The target is a PAS domain-containing protein from Euzebyales.

Target sequence: MRSPRRGVGPRPLSLHERKMMSGASRPDGGGTAVVIVDRRWKVTHVSPRFTELLGWPPELVSGRSLADLAHPDDQGGFQAALHELDLLGFASLDCRVCHHTGGWWRLAGTMTGHQQLMTLLCEVQPQD

Starting nanobody, numbered sequentially along the chain: QVQLQESGGGLVQAGGSLRLSCAASGSLFGVVLMGWYRQAPGKEREFVAGILGDGSTFYADSVKGRFTISRDNAKNTVYLQMNSLKPEDTAVYYCAVLLDLSRDSSSPFRKLPYYWGQGTQVTVSS

Backbone model:
Amino acid sequence: MRSPRRGVGPRPLSLHERKMMSGASRPDGGGTAVVIVDRRWKVTHVSPRFTELLGWPPELVSGRSLADLAHPDDQGGFQAALHELDLLGFASLDCRVCHHTGGWWRLAGTMTGHQQLMTLLCEVQPQD
Amino acid sequence: QVQLQESGGGLVQAGGSLRLSCAASGSLFGVVLMGWYRQAPGKEREFVAGILGDGSTFYADSVKGRFTISRDNAKNTVYLQMNSLKPEDTAVYYCAVLLDLSRDSSSPFRKLPYYWGQGTQVTVSS
């Protein structure tokens, strides 16, 4: 299956599109990660898969806001997610986050919370 | 559906140790997080320790180095080994499991519900 026609001209394929085209057992660099944050998005813990995919050693991301790693144009989604969580008990987050060595990766998932901690179960994929 | 039963609480002197157990009934496929929370009288329930589905562990700062979470998948049991206990550790300790029900055929949509045990009292005397 060829990539969908989203625009005119050449562009890098998304992780999803590469997965569809390759038919291989695993997409390049993508996977499932877990992030534990407080209500200010301060990172408490990242799963080993988060570090493997995004390159951030846990000691360099712990205590930082997840929103600080996100693309400037995606910041509105963070406030929207907190509002959705308060209303529904769960929320979606879909943003671009910076890889430790540069470049943007898509982080898309579902989060839920109890009191002061939120758990984000997300798919992390290269973004071009 | 998961039901959780904690055990192992009790009275211990400061500096002592306790091991909490949480036995889960039911299938634990799709586990995102298993963990322990605690609630002292007059306070909000707070996170203590967690273990992710891939086996990685994380802890509240107040318990790092003193508490160890572990899991026995064959017994559907999670443990909290608590060493060097302090009076400030006095609380009811609750086991919790977070599941991803999107892989359960009985769920039509992605949900991440928490399941809670009944709690076990830990009292640390000075």

Every structure and outcome here is a computational prediction, and none has been tested by experiment.

The first design combines S56R in CDR2 with L112D in CDR3, for a large predicted loss against the starting nanobody. Originally, S56 rests against target P48, while L112 lies across target T110, M111, T112 and L121. The variant cannot be placed reliably. Burying a carboxylate where leucine sat is probably costly, though the bulky arginine may share the blame.

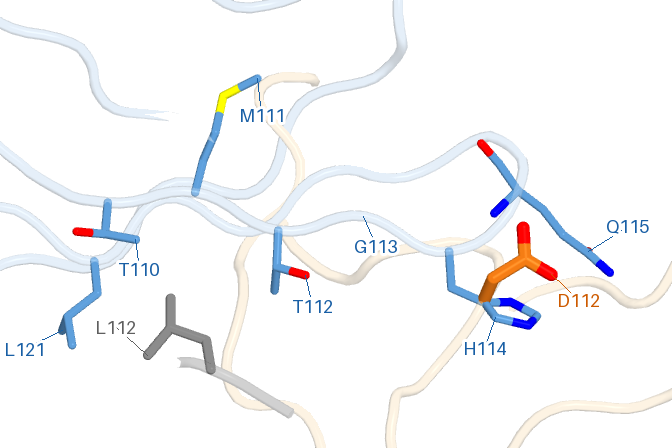
L112D overlaid on the starting pose near target T110, M111, T112 and L121, with the old side chain gray, the new orange and target residues blue. Only one of the repeated predictions is pictured each time, with dashes for its possible hydrogen bonds; the text goes by what most predictions agree on, which may be fewer bonds.

D54E and S56D, both in CDR2, together give a predicted gain, and this design becomes the incumbent. Where D54 only grazed target S47 and P48, the longer E54 settles against P48. D56 keeps serine's contact with P48 and adds packing and a hydrogen bond to target H45. Either change could account for the improvement.

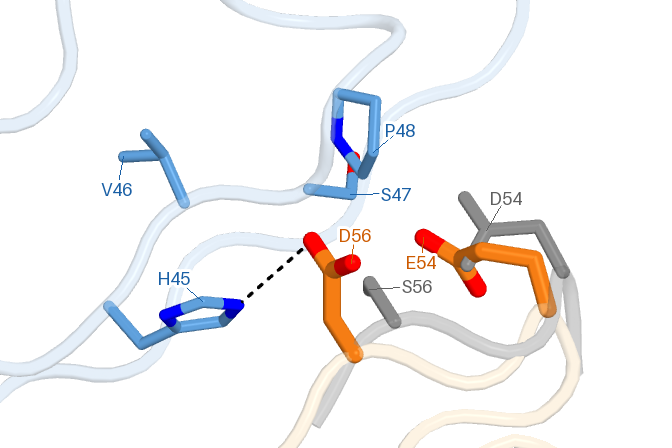
D54E and S56D beside target H45, S47 and P48.

Next comes D56K alone, which is predicted to be severely damaging. The aspartate was hydrogen-bonded to target H45; with lysine, no dependable binding mode emerges. A long cationic side chain that cannot accept a hydrogen bond seems a poor partner for this histidine, which also casts suspicion on the earlier arginine.

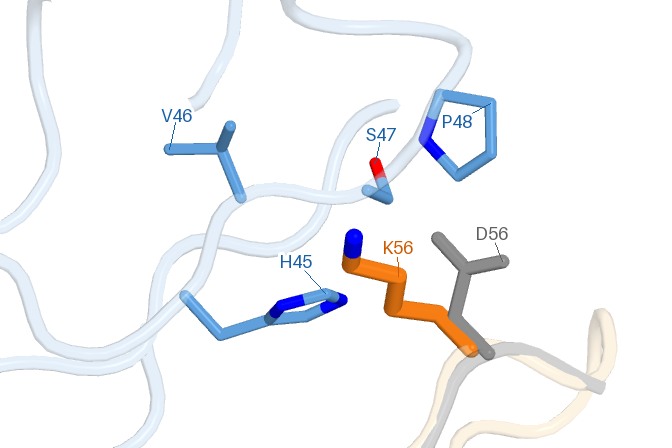
D56K overlaid on the incumbent's pose near target H45 and P48.

Pairing L52S in CDR2 with Y114W in CDR3 is computed to be strongly unfavorable. In the incumbent, L52 covers target V34, H45 and S47, and Y114 leans on target H114. The variant's placement is uncertain. Serine gives up nonpolar surface and tryptophan demands more room, but their effects cannot be separated here.

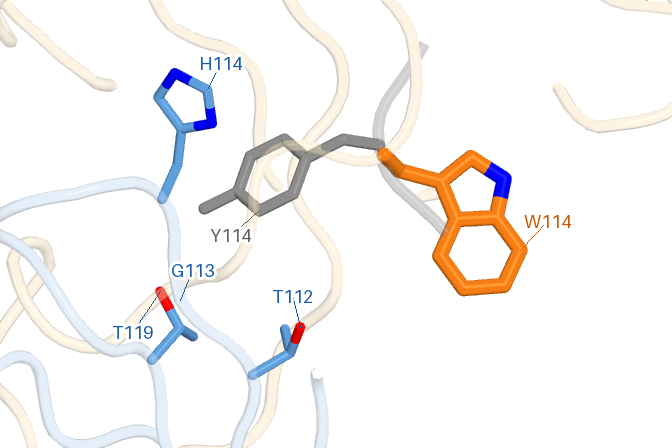
Y114W superimposed on the incumbent's pose beside target T112, H114 and T119.

L52N, on its own, brings a large predicted loss. Asparagine is close to leucine in size, yet the nanobody no longer docks convincingly. The likely issue is polarity: an amide against target V34 would shed water without providing leucine's hydrophobic contact.

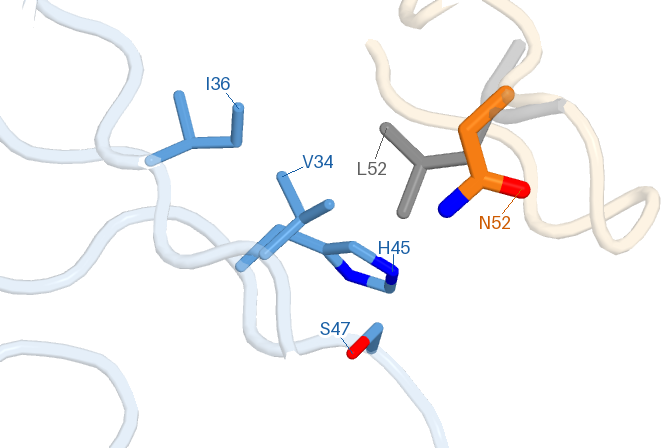
L52N laid onto the incumbent's pose among target V34, I36, H45 and S47.

Trimming the CDR2 glutamate with E54A is predicted to be very damaging. E54 lay against target P48, and the alanine variant has no well-defined pose. That modest contact hardly explains so large an effect, so the glutamate's charge or its influence on the loop may also matter.

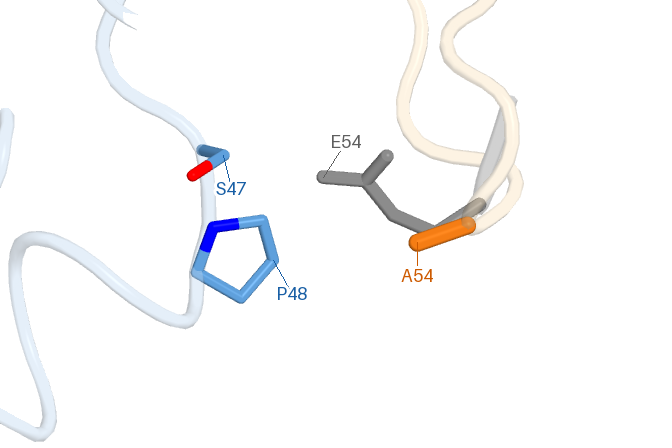
E54A next to target S47 and P48.

In CDR3, L98R is computed to be highly unfavorable. Leucine sits on target T112 and T119, strand residues whose methyl groups suit an aliphatic neighbor. With arginine the complex is unresolved, plausibly because this spot offers neither room for the longer chain nor a partner for its charge.

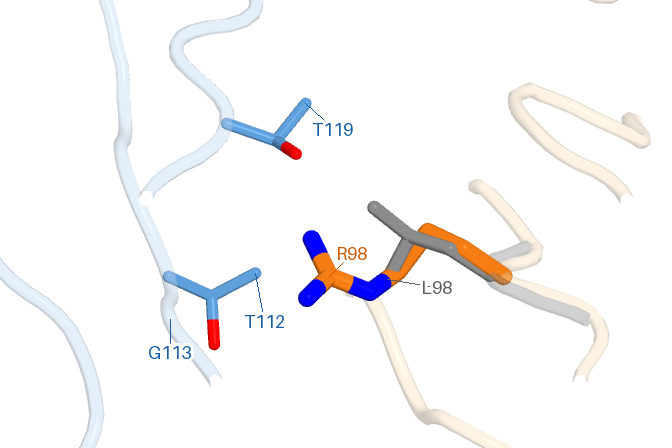
L98R overlaid on the incumbent's pose at target T112 and T119.

A design carrying G53S and E54D gives a large predicted loss. Binder G53 has no persistent target contact, E54 touches target P48, and the variant finds no reliable orientation. Glycine may permit a CDR2 backbone shape that serine resists, or the shorter acid may reach the proline less well.

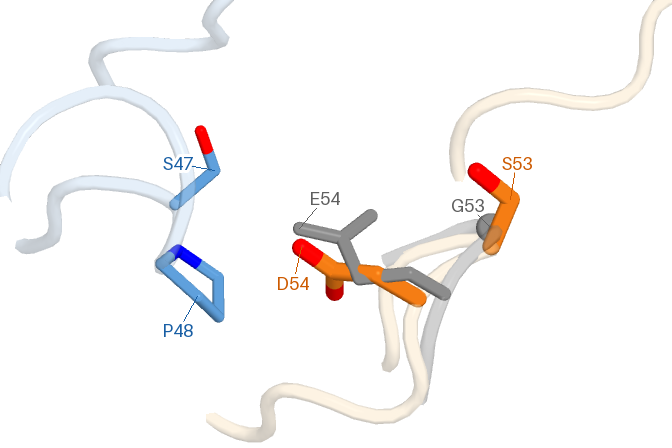
G53S and E54D laid onto the incumbent's pose near target S47 and P48.

E54K with D100I is predicted to be severely damaging. One change reverses the charge beside target P48, and the other removes a CDR3 acid lying against target L121. Isoleucine might look a natural partner for that leucine, but there is no trustworthy pose to judge it by, and the lysine could be masking its effect.

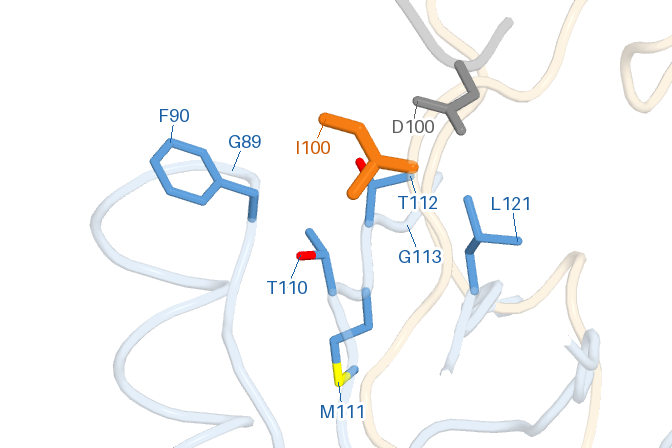
D100I superimposed on the incumbent's pose near target T110, T112 and L121.

When D100I is instead paired with D56E, the result is computed to be strongly unfavorable. The incumbent's contacts with target L121, H45 and P48 give way to an uncertain arrangement. Glutamate preserves the charge at position 56 but could overshoot the hydrogen bond to H45. Isoleucine is also suspect, although neither design isolates it.

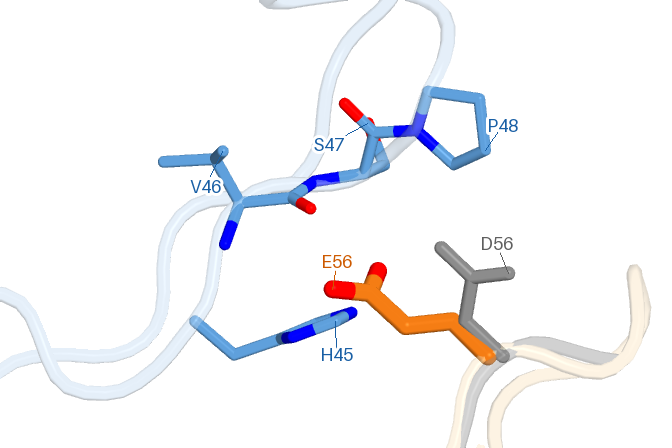
D56E overlaid on the incumbent's pose beside target H45 and P48.

The single CDR3 change P113E produces a large predicted gain, joining D54E and S56D in the new incumbent. Neither proline nor glutamate makes a lasting target contact here, but binder P108 now meets target A108. The benefit therefore looks indirect: releasing proline's backbone constraint may let the loop settle better, or the added negative charge may help.

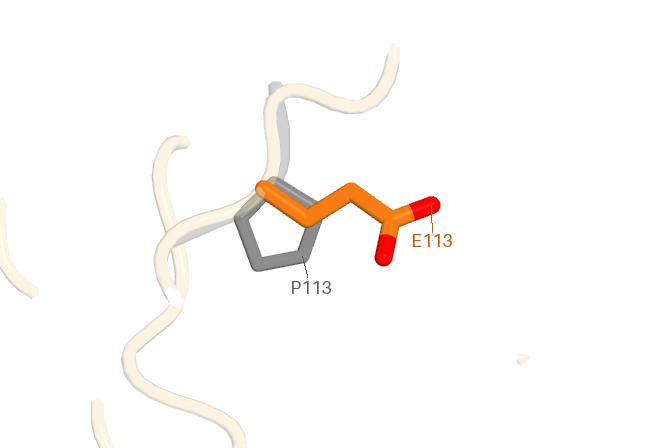
P113E, with no target residue close enough to be drawn.

On this background, E54D with Y114E is a predicted loss. E54's light touch on target S47 and P48 disappears with aspartate. Y114 had been resting on target T112 and G113, whereas E114 only skims that area. The whole nanobody shifts: its F47 leaves target L117 and its L52 leaves target S47, while its Y37 moves from target H114 to L117. New contacts with target Q116 and L121 apparently do not compensate.

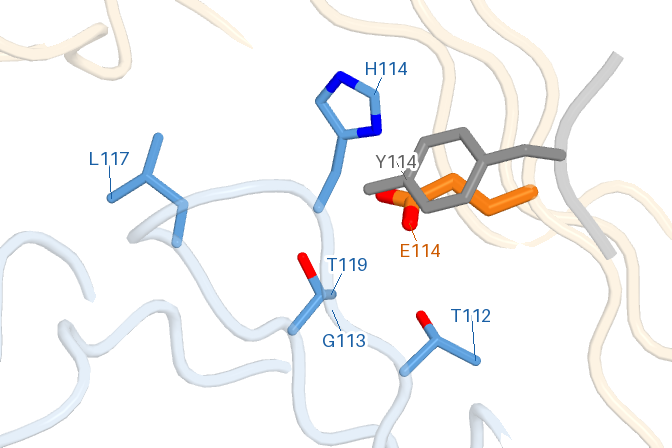
Y114E near target T112, G113, H114 and T119.

L98Y is predicted to be highly damaging. Leucine's fit against target T112 and T119 is replaced by no credible docking at all. Since both an aromatic ring and arginine fare badly, the position appears to need a compact aliphatic side chain.

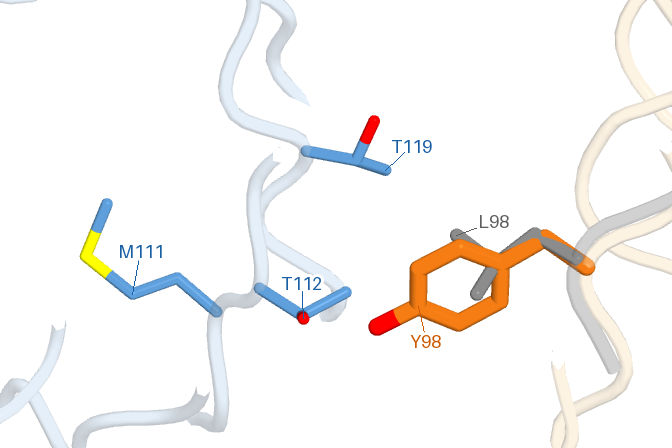
L98Y laid onto the incumbent's pose by target M111, T112 and T119.

Combining D56S with Y114E is computed to be favorable, and both changes pass into the incumbent. The restored serine packs less than aspartate but keeps the hydrogen bond to target H45, so that bond needs no negative charge. E114 gives up tyrosine's contacts with target T112 and G113 and just brushes target H114. Elsewhere, binder V32, E54 and S105 pick up target V34, P48 and L15, respectively. Better overall seating may explain the gain, which cannot be assigned to either change alone.

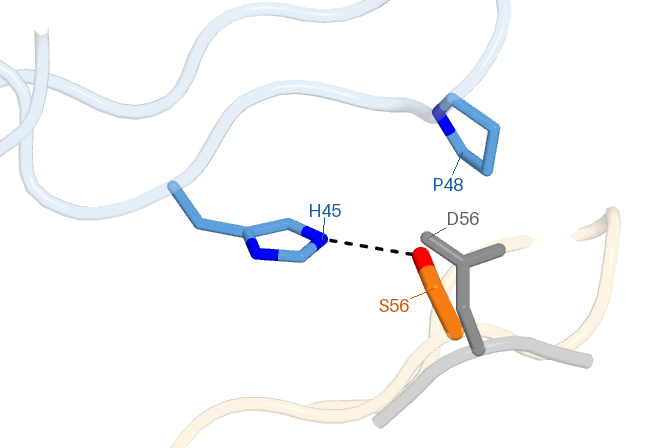
D56S at target H45 and P48, with the previous binder laid onto the new pose.

L52M together with S102T gives a large predicted loss. Methionine retains leucine's contacts with target V34, H45 and S47 and also reaches I36, while CDR3 position 102 has no stable contact before or after. However, binder S105 loses target L15 and binder F109 loses target D94, even as binder R110 gains a hydrogen bond to target T32. Branched threonine may disturb CDR3, or flexible methionine may seat the nanobody differently.

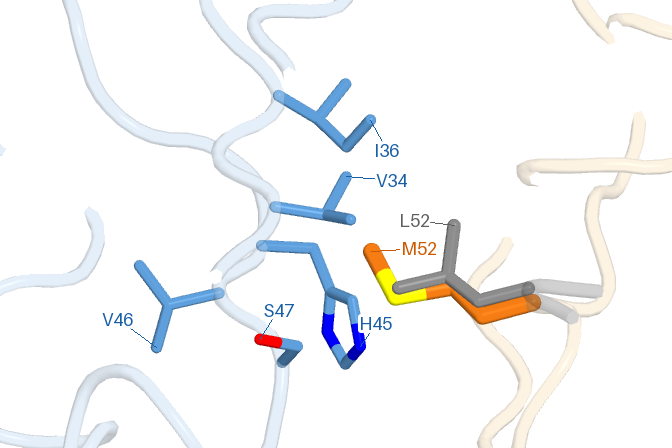
L52M among target V34, I36, H45 and S47.

The pair F58Y and S102I is computed to be very unfavorable. F58, in CDR2, lies against target I36 and H45, S102 has no regular partner, and the variant cannot be positioned with any certainty. The added hydroxyl may be hard to accommodate beside I36. Alternatively, position 102 may dislike branching, which isoleucine shares with threonine.

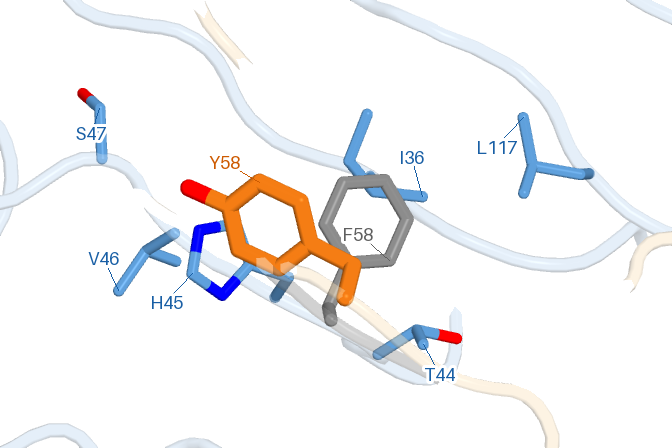
F58Y superimposed on the incumbent's pose near target I36, H45 and L117.

E54D with the CDR3 change P108R comes out as a predicted loss. This time D54 maintains the contact with target P48. Where P108 sat on target A108 and E123, arginine forms a salt bridge with target D94 and a backbone hydrogen bond to target T110, but also approaches the positive target R106. Binder F109 loses target S92 and D94, and binder S105 loses target L15. Repulsion and lost packing may outweigh the new bonds, though E54D could contribute.

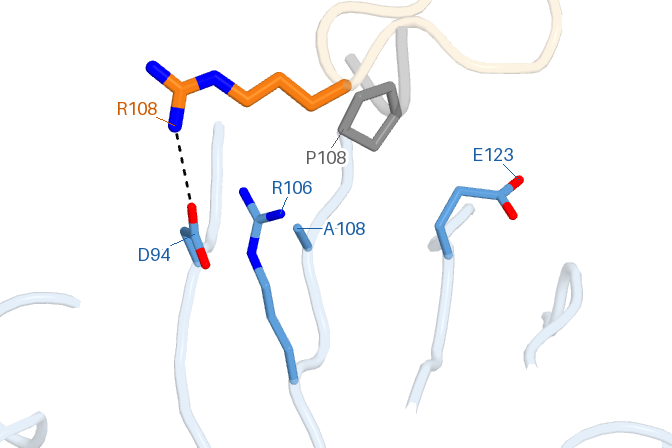
P108R with target D94, R106, A108 and E123.

The best design overall is thus the one formed by D56S and Y114E. It differs from the start by D54E, P113E and Y114E, and represents a large predicted gain with a confidently modelled interface.

Its sequence: QVQLQESGGGLVQAGGSLRLSCAASGSLFGVVLMGWYRQAPGKEREFVAGILGEGSTFYADSVKGRFTISRDNAKNTVYLQMNSLKPEDTAVYYCAVLLDLSRDSSSPFRKLEEYWGQGTQVTVSS

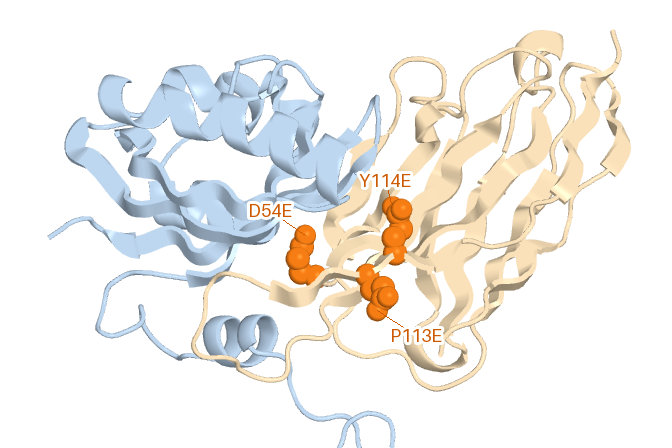
The final complex, with the target pale blue, the binder pale orange and the side chains of E54, E113 and E114 as orange spheres.

The predictions favor a binder that covers this target's strands with well-fitted nonpolar side chains. On one side, binder V32, L52 and F58 cover target V34, I36 and H45. On the other, binder L98 and L112 meet target T110, T112 and T119, with binder P108 and F109 extending the contact around target A108. Framework F47 and W116 add contacts with target L117 and H114. The clearest evidence is for leucine at positions 52 and 98, where changes were made singly.

Around that core, the preferred binder has glutamate at 54 beside target P48, and a short hydrogen-bonding residue, serine or aspartate, at 56 facing target H45. Glutamate is strongly favored over proline at 113 despite making no steady contact, whereas glutamate at 114 is supported only in combination with D56S.

The predictions argue against asparagine at 52, alanine at 54, lysine at 56 and bulky residues at 98. Less certainly, because the changes came in pairs, they also discourage aspartate at 54 or 112, isoleucine at 100, branching at 102 and a positive charge near target R106.